# Reshaping a minibinder for a Synechococcales nucleotidyltransferase domain protein

The target was a nucleotidyltransferase domain-containing protein from the Synechococcales, a group of cyanobacteria. The binding site consisted mostly of loops, one near the N-terminus and others farther along the chain, and a helical minibinder of 90 residues lay across them. All structures and binding effects described here were predicted by computation, and none was measured.

Target sequence, possibly one domain of a larger protein: MPVRSLTQSVLRWPSPEQVLAEAQAWALEQRSRHPSLLQVGVFGSYGRGTAAVGSDLDLLLIDAAATGPQHLRLRQWPLEQLPLSCDALVLTPAEYHDLLASGSRMALELQRDLRWFGPTALRPPGDAPR

Starting binder: MSPEERARKRERFKELWRRFQALIEALEAGRDPERLIAELEEVSMEMVRIAREVPGDGKITRRAGGLIRFFRRVGAPSIYRALLRVARGQ

The two are predicted to dock like this:
Amino acid sequence: MPVRSLTQSVLRWPSPEQVLAEAQAWALEQRSRHPSLLQVGVFGSYGRGTAAVGSDLDLLLIDAAATGPQHLRLRQWPLEQLPLSCDALVLTPAEYHDLLASGSRMALELQRDLRWFGPTALRPPGDAPR
Amino acid sequence: MSPEERARKRERFKELWRRFQALIEALEAGRDPERLIAELEEVSMEMVRIAREVPGDGKITRRAGGLIRFFRRVGAPSIYRALLRVARGQ
Repeated sequence: MPVRSLTQSVLRWPSPEQVLAEAQAWALEQRSRHPSLLQVGVFGSYGRGTAAVGSDLDLLLIDAAATGPQHLRLRQWPLEQLPLSCDALVLTPAEYHDLLASGSRMALELQRDLRWFGPTALRPPGDAPR
Repeated sequence: MSPEERARKRERFKELWRRFQALIEALEAGRDPERLIAELEEVSMEMVRIAREVPGDGKITRRAGGLIRFFRRVGAPSIYRALLRVARGQ
């Protein structure tokens, strides 16, 4: 009887393109089910195009209905359906605008790295160069 | 558990995650698959054990969950089932 090894099955880390396609599909489904979810974007290494084996997925959710501390906000989203470990930040539109205006390290990272899934007009005054 | 023990487990998990990354990269490059897969399983099981031991660490919890989903996704049922047993304390 032939011995089957794991290398005879395709054991590969999902490509950045595959991860982003799955994250976009997830975002579209969440937006269809939750009208308050105005937009989903990716930042960090997947937003920059530098993701590698073992990179976490970093998502930004703009939820008009968000309240309370981040850990409670995160519980309402089925992040376990995503293909990788996901670090998510859930903000209201006002919180997003205030964050970008703050000049904080996170604001600079979002301005550099953030890519929305789909068309949006959520960028604040002073958006990064086209 | 003490703050010091938690810190040691966090550092061990980070070391294991780096080893996991290297093992996947080596397997993708076509290196010695039988030895690398055996080590990959051992590394992955220990990471899931640590996640069970420090359940309040969100990063560790999310990475261990992602690791289990990775093995389900790529069709590695023996590793996947082993990880589920460790996660459940079986």

At the start, binder helix 1 faced the target's Arg12, Trp13, Val53 and Gly54. Helix 2 lay along the target's N-terminal stretch, and helix 3 reached the target's Glu22, Asp56 and the segment from Glu80 to Asp87. Each trial was compared with the reference, meaning the highest-ranked design up to that point, initially the starting binder.

## Around the target's Trp13 and Val53

Trial 1 put isoleucine in place of Phe20 in binder helix 1, and the variant ranked far lower. The phenylalanine had rested against the target's Trp13, whereas the mutant could not be placed on the target with confidence. A shorter, branched side chain probably could not reproduce the fit between aromatic rings.

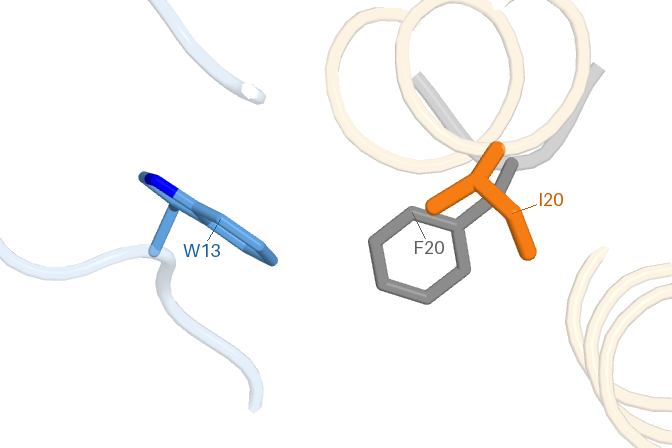
Isoleucine in place of Phe20 near Trp13, with the old side chain gray, the new one orange and target residues blue. Each close-up shows one of several predicted models, with close polar atoms joined by dashes; the discussion ignores those that don't recur across predictions.

With tyrosine in place of Gln21, trial 2 ranked far lower. The glutamine had lain against the target's Val53 and Gly54, hydrogen bonding to the Val53 backbone. No reliable complex emerged, but a rigid ring may be poorly shaped to make that bond.

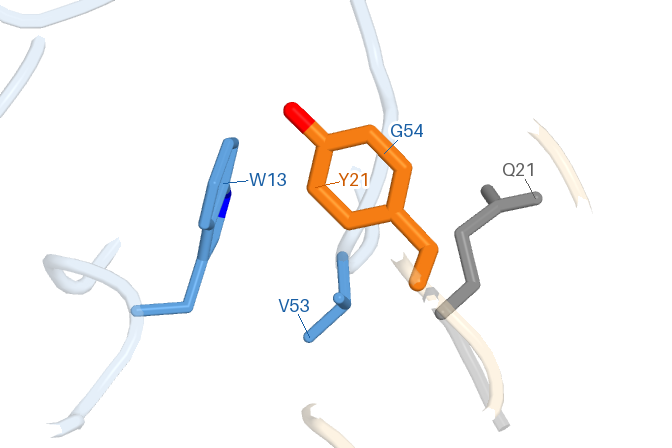
Tyrosine in place of Gln21, with the target's Trp13, Val53 and Gly54.

Trial 3 combined glutamine in place of Arg63, arginine in place of Gly66 and tryptophan in place of Phe70, all in helix 3, and fell far below the reference. Arg63 had formed a salt bridge with the target's Asp56, Gly66 had grazed Ser85, and Phe70 had covered Arg12, Trp13 and Pro14. The variant's position was uncertain, and the effects of lost charge and added bulk could not be separated.

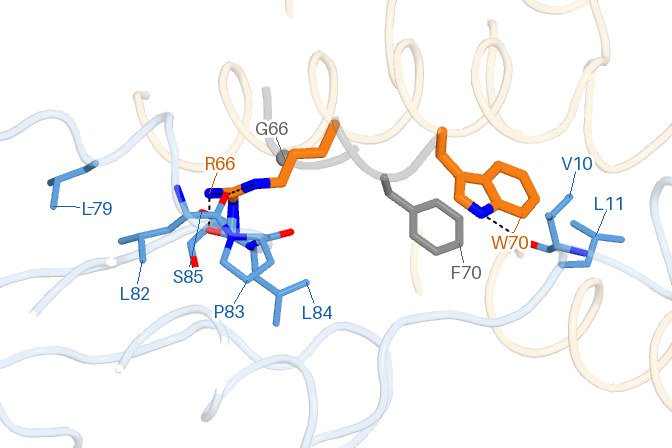
Tryptophan in place of Phe70 and arginine in place of Gly66, near the target's Val10, Leu11, Leu79 and Leu82 to Ser85.

Tyrosine in place of Phe20 ranked far lower in trial 4. It added only a hydroxyl to the ring beside the target's Trp13, yet left no trustworthy binding arrangement. Together with the isoleucine result, this suggested a snug spot that suited an unsubstituted, nonpolar ring.

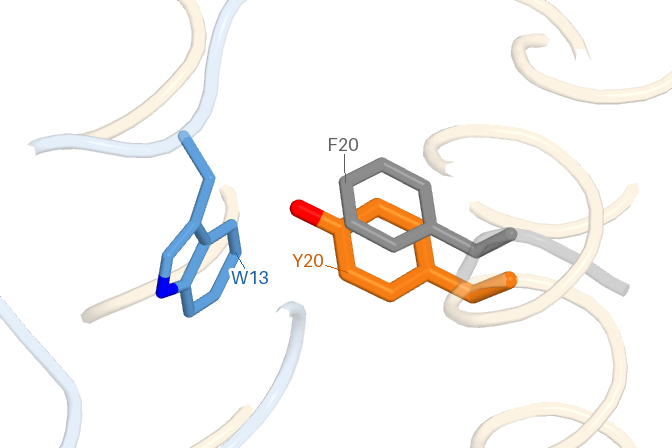
Tyrosine in place of Phe20, beside the target's Trp13.

Trial 5 introduced tyrosine in place of Trp17 and glutamine in place of Glu28, both in helix 1. It ranked higher and became the reference. Like its predecessor, Tyr17 touched the target's Gly54 and hydrogen bonded to its backbone. Gln28 likewise kept the contact with Arg12 and the bond to the Trp13 backbone. These unchanged contacts did not explain the gain, and neither mutation was tested alone.

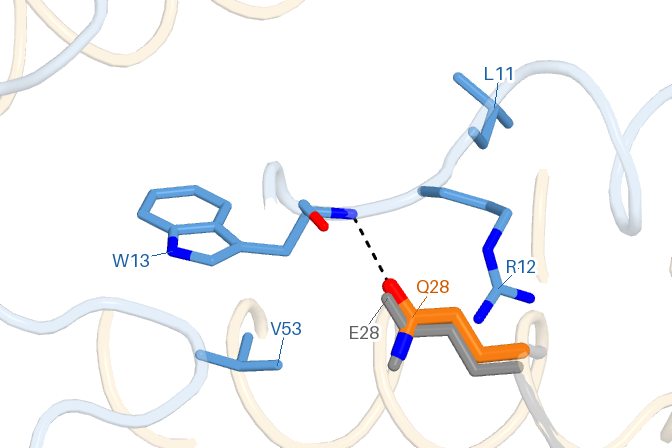
Glutamine in place of Glu28, with the target's Leu11, Arg12, Trp13 and Val53.

## Along the target's N-terminal stretch

In trial 6, isoleucine in place of Leu27 left the ranking about level, so the leucine stayed. This helix 1 residue had only brushed the target's Gln8 and Leu11, while isoleucine sat more fully against Leu11. The exchange of similar hydrophobic side chains apparently changed too little to matter.

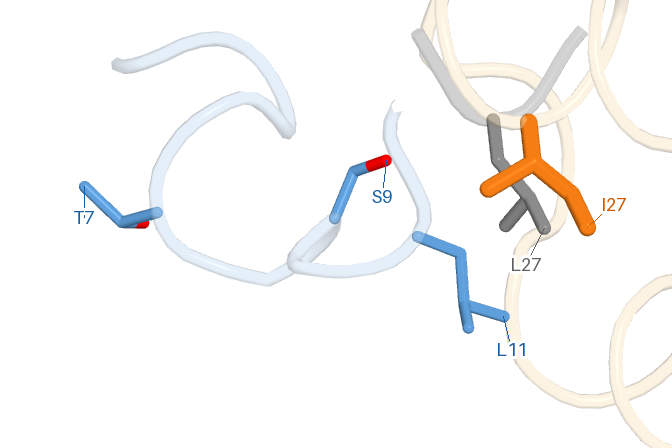
Isoleucine in place of Leu27, near the target's Thr7, Ser9 and Leu11.

Tryptophan in place of Val74, in helix 3, ranked higher in trial 7 and was carried forward. In the reference, the valine had touched the target's Val10, but the larger ring reached Pro14, Gln18 and Pro83. The target's Leu11 also gained the binder's Phe70 as a neighbor and lost Ile37. Prolines stack well against aromatic rings, which may account for the improvement.

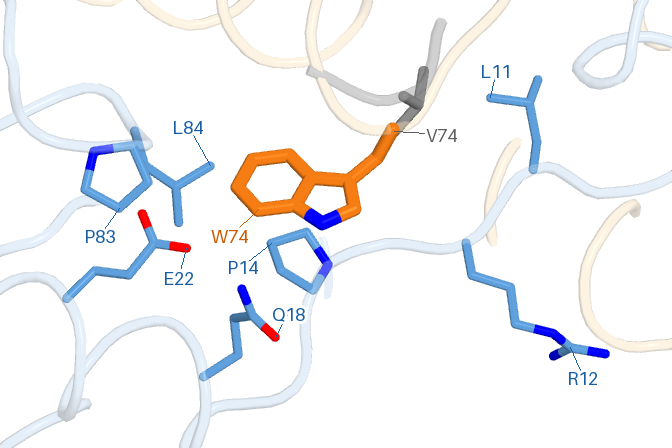
Tryptophan in place of Val74, with the target's Leu11, Arg12, Pro14, Gln18, Glu22, Pro83 and Leu84.

Trial 8 brought methionine in place of Ile24, tyrosine in place of Leu27 and glutamine in place of the new Trp74. The combination ranked higher, and all three mutations entered the reference. Met24 kept the isoleucine's contacts with the target's Leu11 and Val53 and added Arg12. Tyr27 lay against Val10 and Leu11, where leucine had scarcely reached Leu11. Gln74 gave up the tryptophan's partners, instead touching Leu11 and hydrogen bonding to the Arg12 backbone.

Nearby, the binder's Arg73 picked up the target's Pro83, Phe70 left Leu11, and Gln21 lost its close packing with Val53. A fuller grip on Val10 through Arg12 plausibly drove the gain, although no single mutation could be credited.

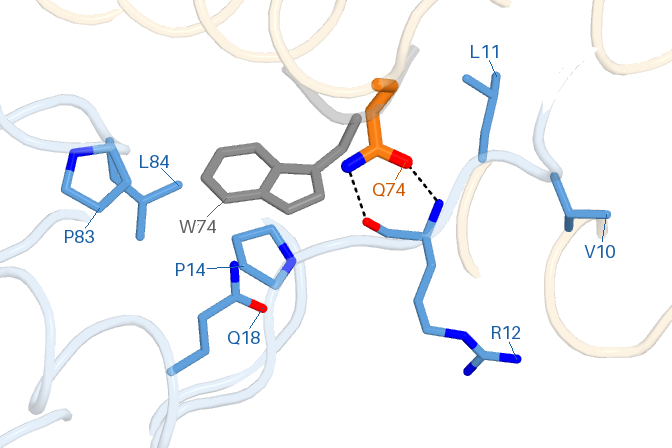
Glutamine in place of Trp74, with the target's Val10 to Arg12, Pro14, Gln18, Pro83 and Leu84.

Trial 9, with proline in place of Met1 at the binder's tip and lysine in place of Glu41 in helix 2, ranked about the same and was not kept. Neither position held a lasting contact with the target before or after, which probably explains why even a charge reversal made little difference.

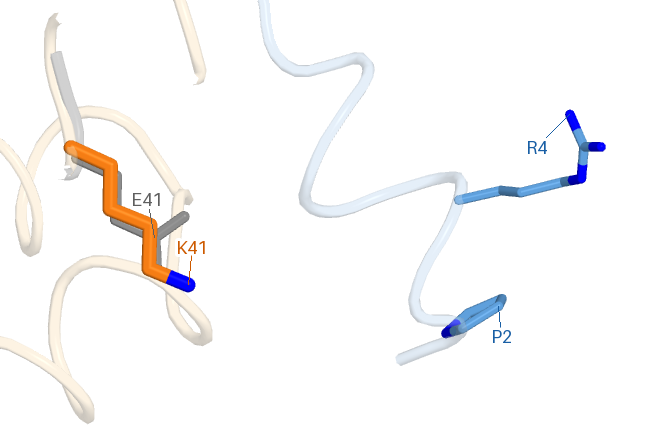
Lysine in place of Glu41, with the target's Pro2 and Arg4.

## The acidic residues and exposed backbone of the site

Trial 10 used arginine in place of Gln28, lysine in place of Arg69 and leucine in place of Arg73, and it ranked far lower. Gln28 had bonded to the target's Trp13 backbone. In helix 3, Arg69 had hydrogen bonded to the backbone of the target's Glu80, Leu82 and Leu84, and Arg73 had paired with Glu22 and touched Pro83. The variant found no convincing position. Lysine lacks arginine's broad hydrogen-bonding head and leucine cannot form a salt bridge, but any of the mutations could have been responsible.

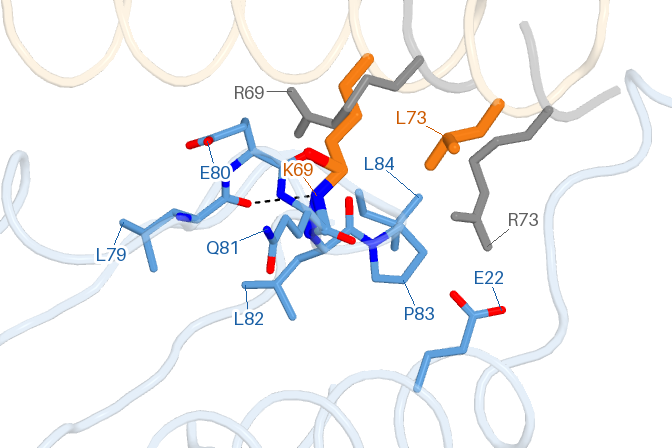
Lysine in place of Arg69 and leucine in place of Arg73, with the target's Glu22 and Leu79 to Leu84.

A far lower ranking followed in trial 11, with leucine in place of Arg63. The salt bridge to the target's Asp56 gave way to glancing contact with Asp56 and Ser85. The binder's Arg62 shifted to pair with Asp56 and lean on Asp87, losing its bond to the Cys86 backbone. Lys59 also lost its salt bridge to Asp87, and Arg69 its bond to the Leu82 backbone. The charge at position 63 thus seemed to organize a wider polar network.

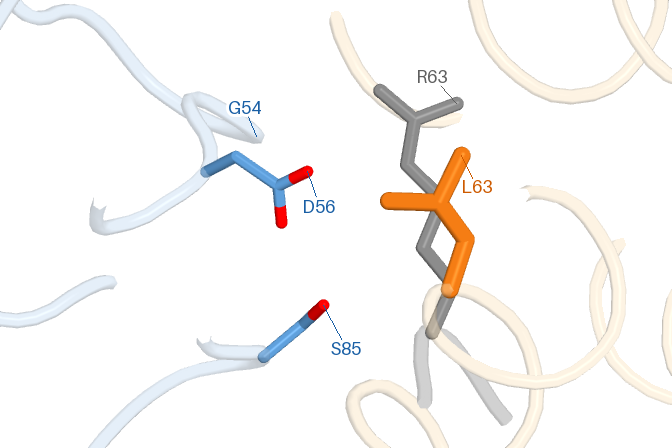
Leucine in place of Arg63, with the target's Gly54, Asp56 and Ser85.

Trial 12 paired arginine in place of Gln21 with valine in place of Gln28 and ranked far lower. Arg21 preserved the bond to the target's Val53 backbone and the contact with Gly54. Val28, short and nonpolar, lost both Arg12 and the bond to the Trp13 backbone. The binder's Met24 also lost Arg12, and Arg62 its bond to Cys86. The contacts pointed toward position 28, though neither mutation was isolated.

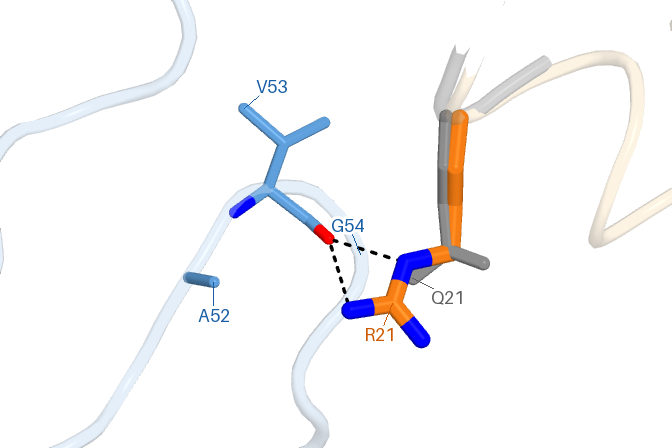
Arginine in place of Gln21, with the target's Ala52, Val53 and Gly54.

Threonine in place of Lys59, in helix 3, ranked lower in trial 13. The lysine had formed salt bridges with the target's Asp56 and Asp87, while threonine made no persistent contact. This acidic patch appeared to favor a long, positive side chain, although the drop was smaller than for the mutation at Arg63.

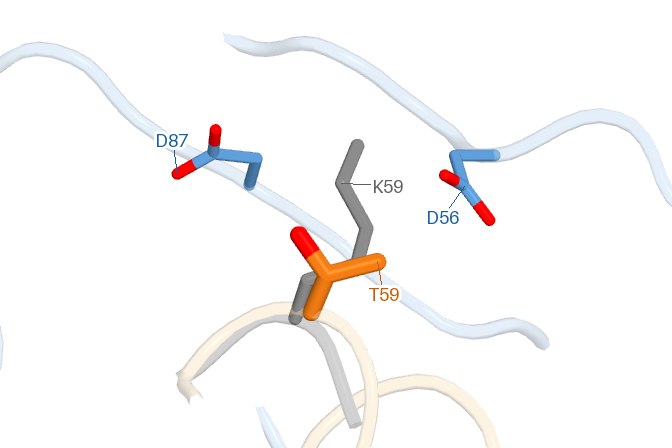
Threonine in place of Lys59, with the target's Asp56 and Asp87.

Trial 14 put arginine in place of Gln28, serine in place of Ala38 and tyrosine in place of Ala76, and ranked far lower. Ala38 in helix 2 had made no regular contact, and Ala76, in a loop, had only skimmed the target's Gln8 and Leu11. No dependable complex was predicted. Arg28, shared with trial 10, might have disrupted the bond to the Trp13 backbone or repelled the target's Arg12, but it was never tried alone.

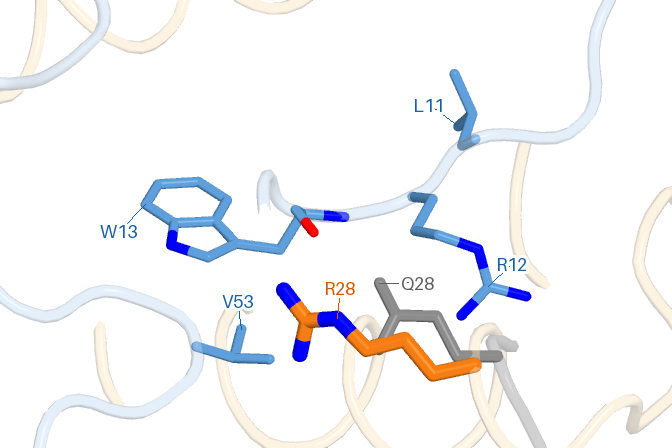
Arginine in place of Gln28, laid onto the earlier design's pose, with the target's Leu11, Arg12, Trp13 and Val53.

In trial 15, proline in place of Gly66 ranked far lower. The glycine had sat just within reach of the target's Ser85, and the mutant's placement was too uncertain to interpret. Proline could have distorted helix 3, or any added bulk here could have crowded the target.

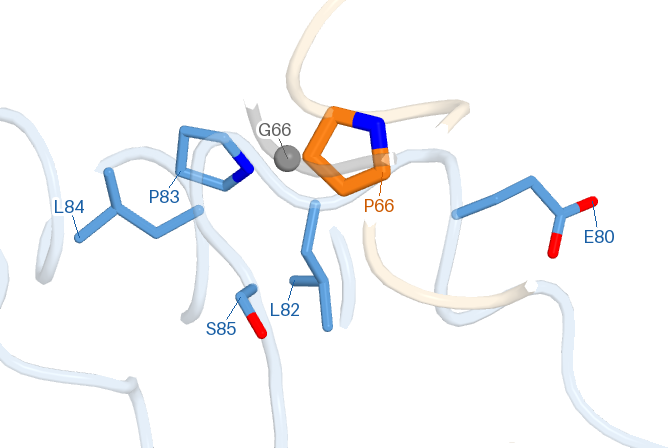
Proline in place of Gly66, with the target's Glu80 and Leu82 to Ser85.

Valine in place of Glu25, leucine in place of Arg62 and tyrosine in place of Gly66 together ranked far lower in trial 16. Val25 in helix 1 kept the contact with the target's Val53. Leu62 lay along Ser85, Cys86 and Asp87, but lacked the arginine's bond to the Cys86 backbone and its salt bridge to Asp87. Tyr66 reached Trp13, Pro83, Leu84 and Ser85, and bonded to the Pro83 backbone.

Meanwhile, the binder's Arg69 lost its bonds to the Leu82 and Leu84 backbone, and Phe70 lost Pro14. The new packing apparently did not make up for what was lost, though the blame could not be assigned to one mutation.

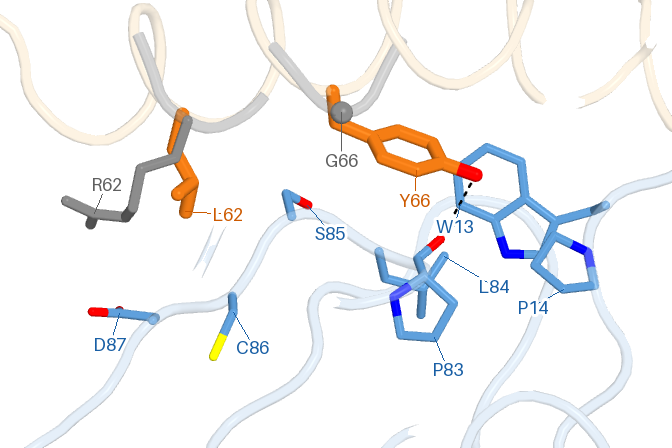
Leucine in place of Arg62 and tyrosine in place of Gly66, with the target's Trp13, Pro14 and Pro83 to Asp87.

## Binder helix 2

Trial 17, tyrosine in place of Ile37, ranked on a par with the reference and was not retained. Isoleucine had only just met the target's Leu11, whereas the ring rested against Gln8 and Leu11. Extra contact at this edge brought no clear predicted benefit.

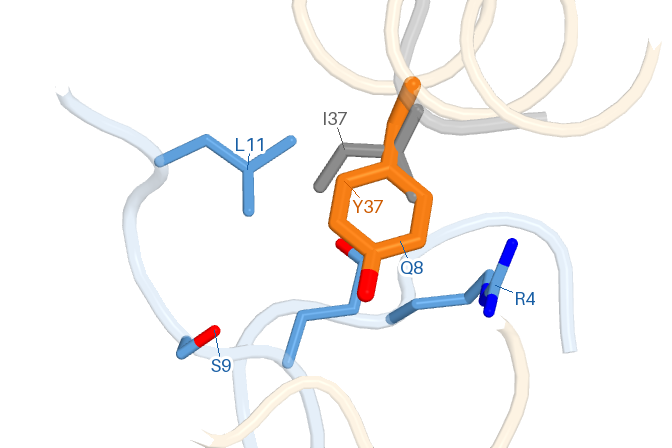
Tyrosine in place of Ile37, with the target's Arg4, Gln8, Ser9 and Leu11.

Leucine in place of Glu39 left the ranking essentially unchanged in trial 18, and the reference stood. Neither side chain engaged the target, so the lost charge presumably had little bearing on the interface.

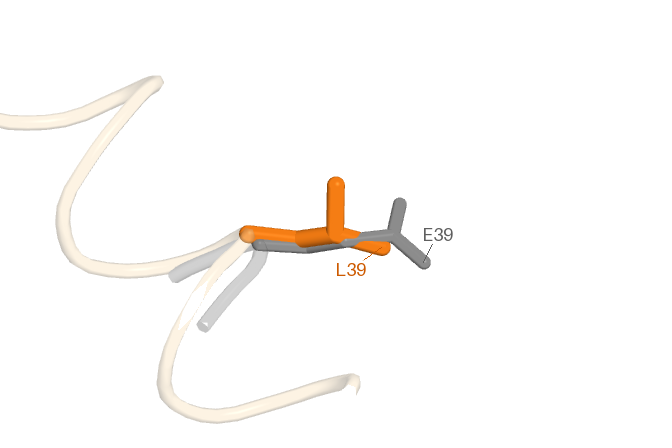
Leucine in place of Glu39, with no target residue close enough to be drawn.

## The resulting interface

The best design came from trial 8 and carried Tyr17, Met24, Tyr27, Gln28 and Gln74. It ranked far higher than the starting binder, and its interface was predicted with confidence.

Final binder: MSPEERARKRERFKELYRRFQALMEAYQAGRDPERLIAELEEVSMEMVRIAREVPGDGKITRRAGGLIRFFRRQGAPSIYRALLRVARGQ

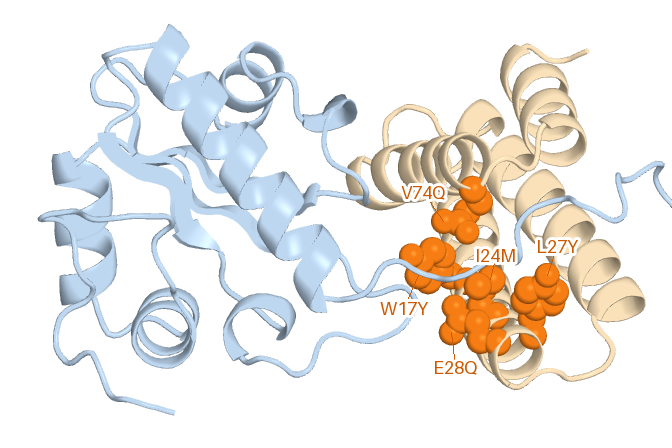
The whole final complex, with the target pale blue, the binder pale orange and the side chains that differ from the start as orange spheres.

The predictions favored a binder that covered the target's Val10 to Pro14 with nonpolar surface. The binder's Phe20 against Trp13 tolerated neither isoleucine nor tyrosine. Met24, Tyr27, Phe70 and Phe71 completed that cover, though their separate contributions were not established.

They also favored side chains able to hydrogen bond to exposed target backbone: Tyr17 to Gly54, Gln21 to Val53, Gln28 to Trp13, Gln74 to Arg12, and Arg69 to Glu80, Leu82 and Leu84. The target's acidic residues called for long, positive partners, most clearly Arg63 and Lys59 at Asp56 and Asp87. Arg62 at Asp87 and Arg73 at Glu22 fitted that pattern but were changed only in combinations.

The predictions argued against removing those charges, placing tyrosine at position 21 or proline at 66, and, less certainly, putting bulk at 66 or arginine or valine at 28. Mutations at the helix 2 edge or away from the target made little difference, and added contact was not enough when the existing polar network was lost.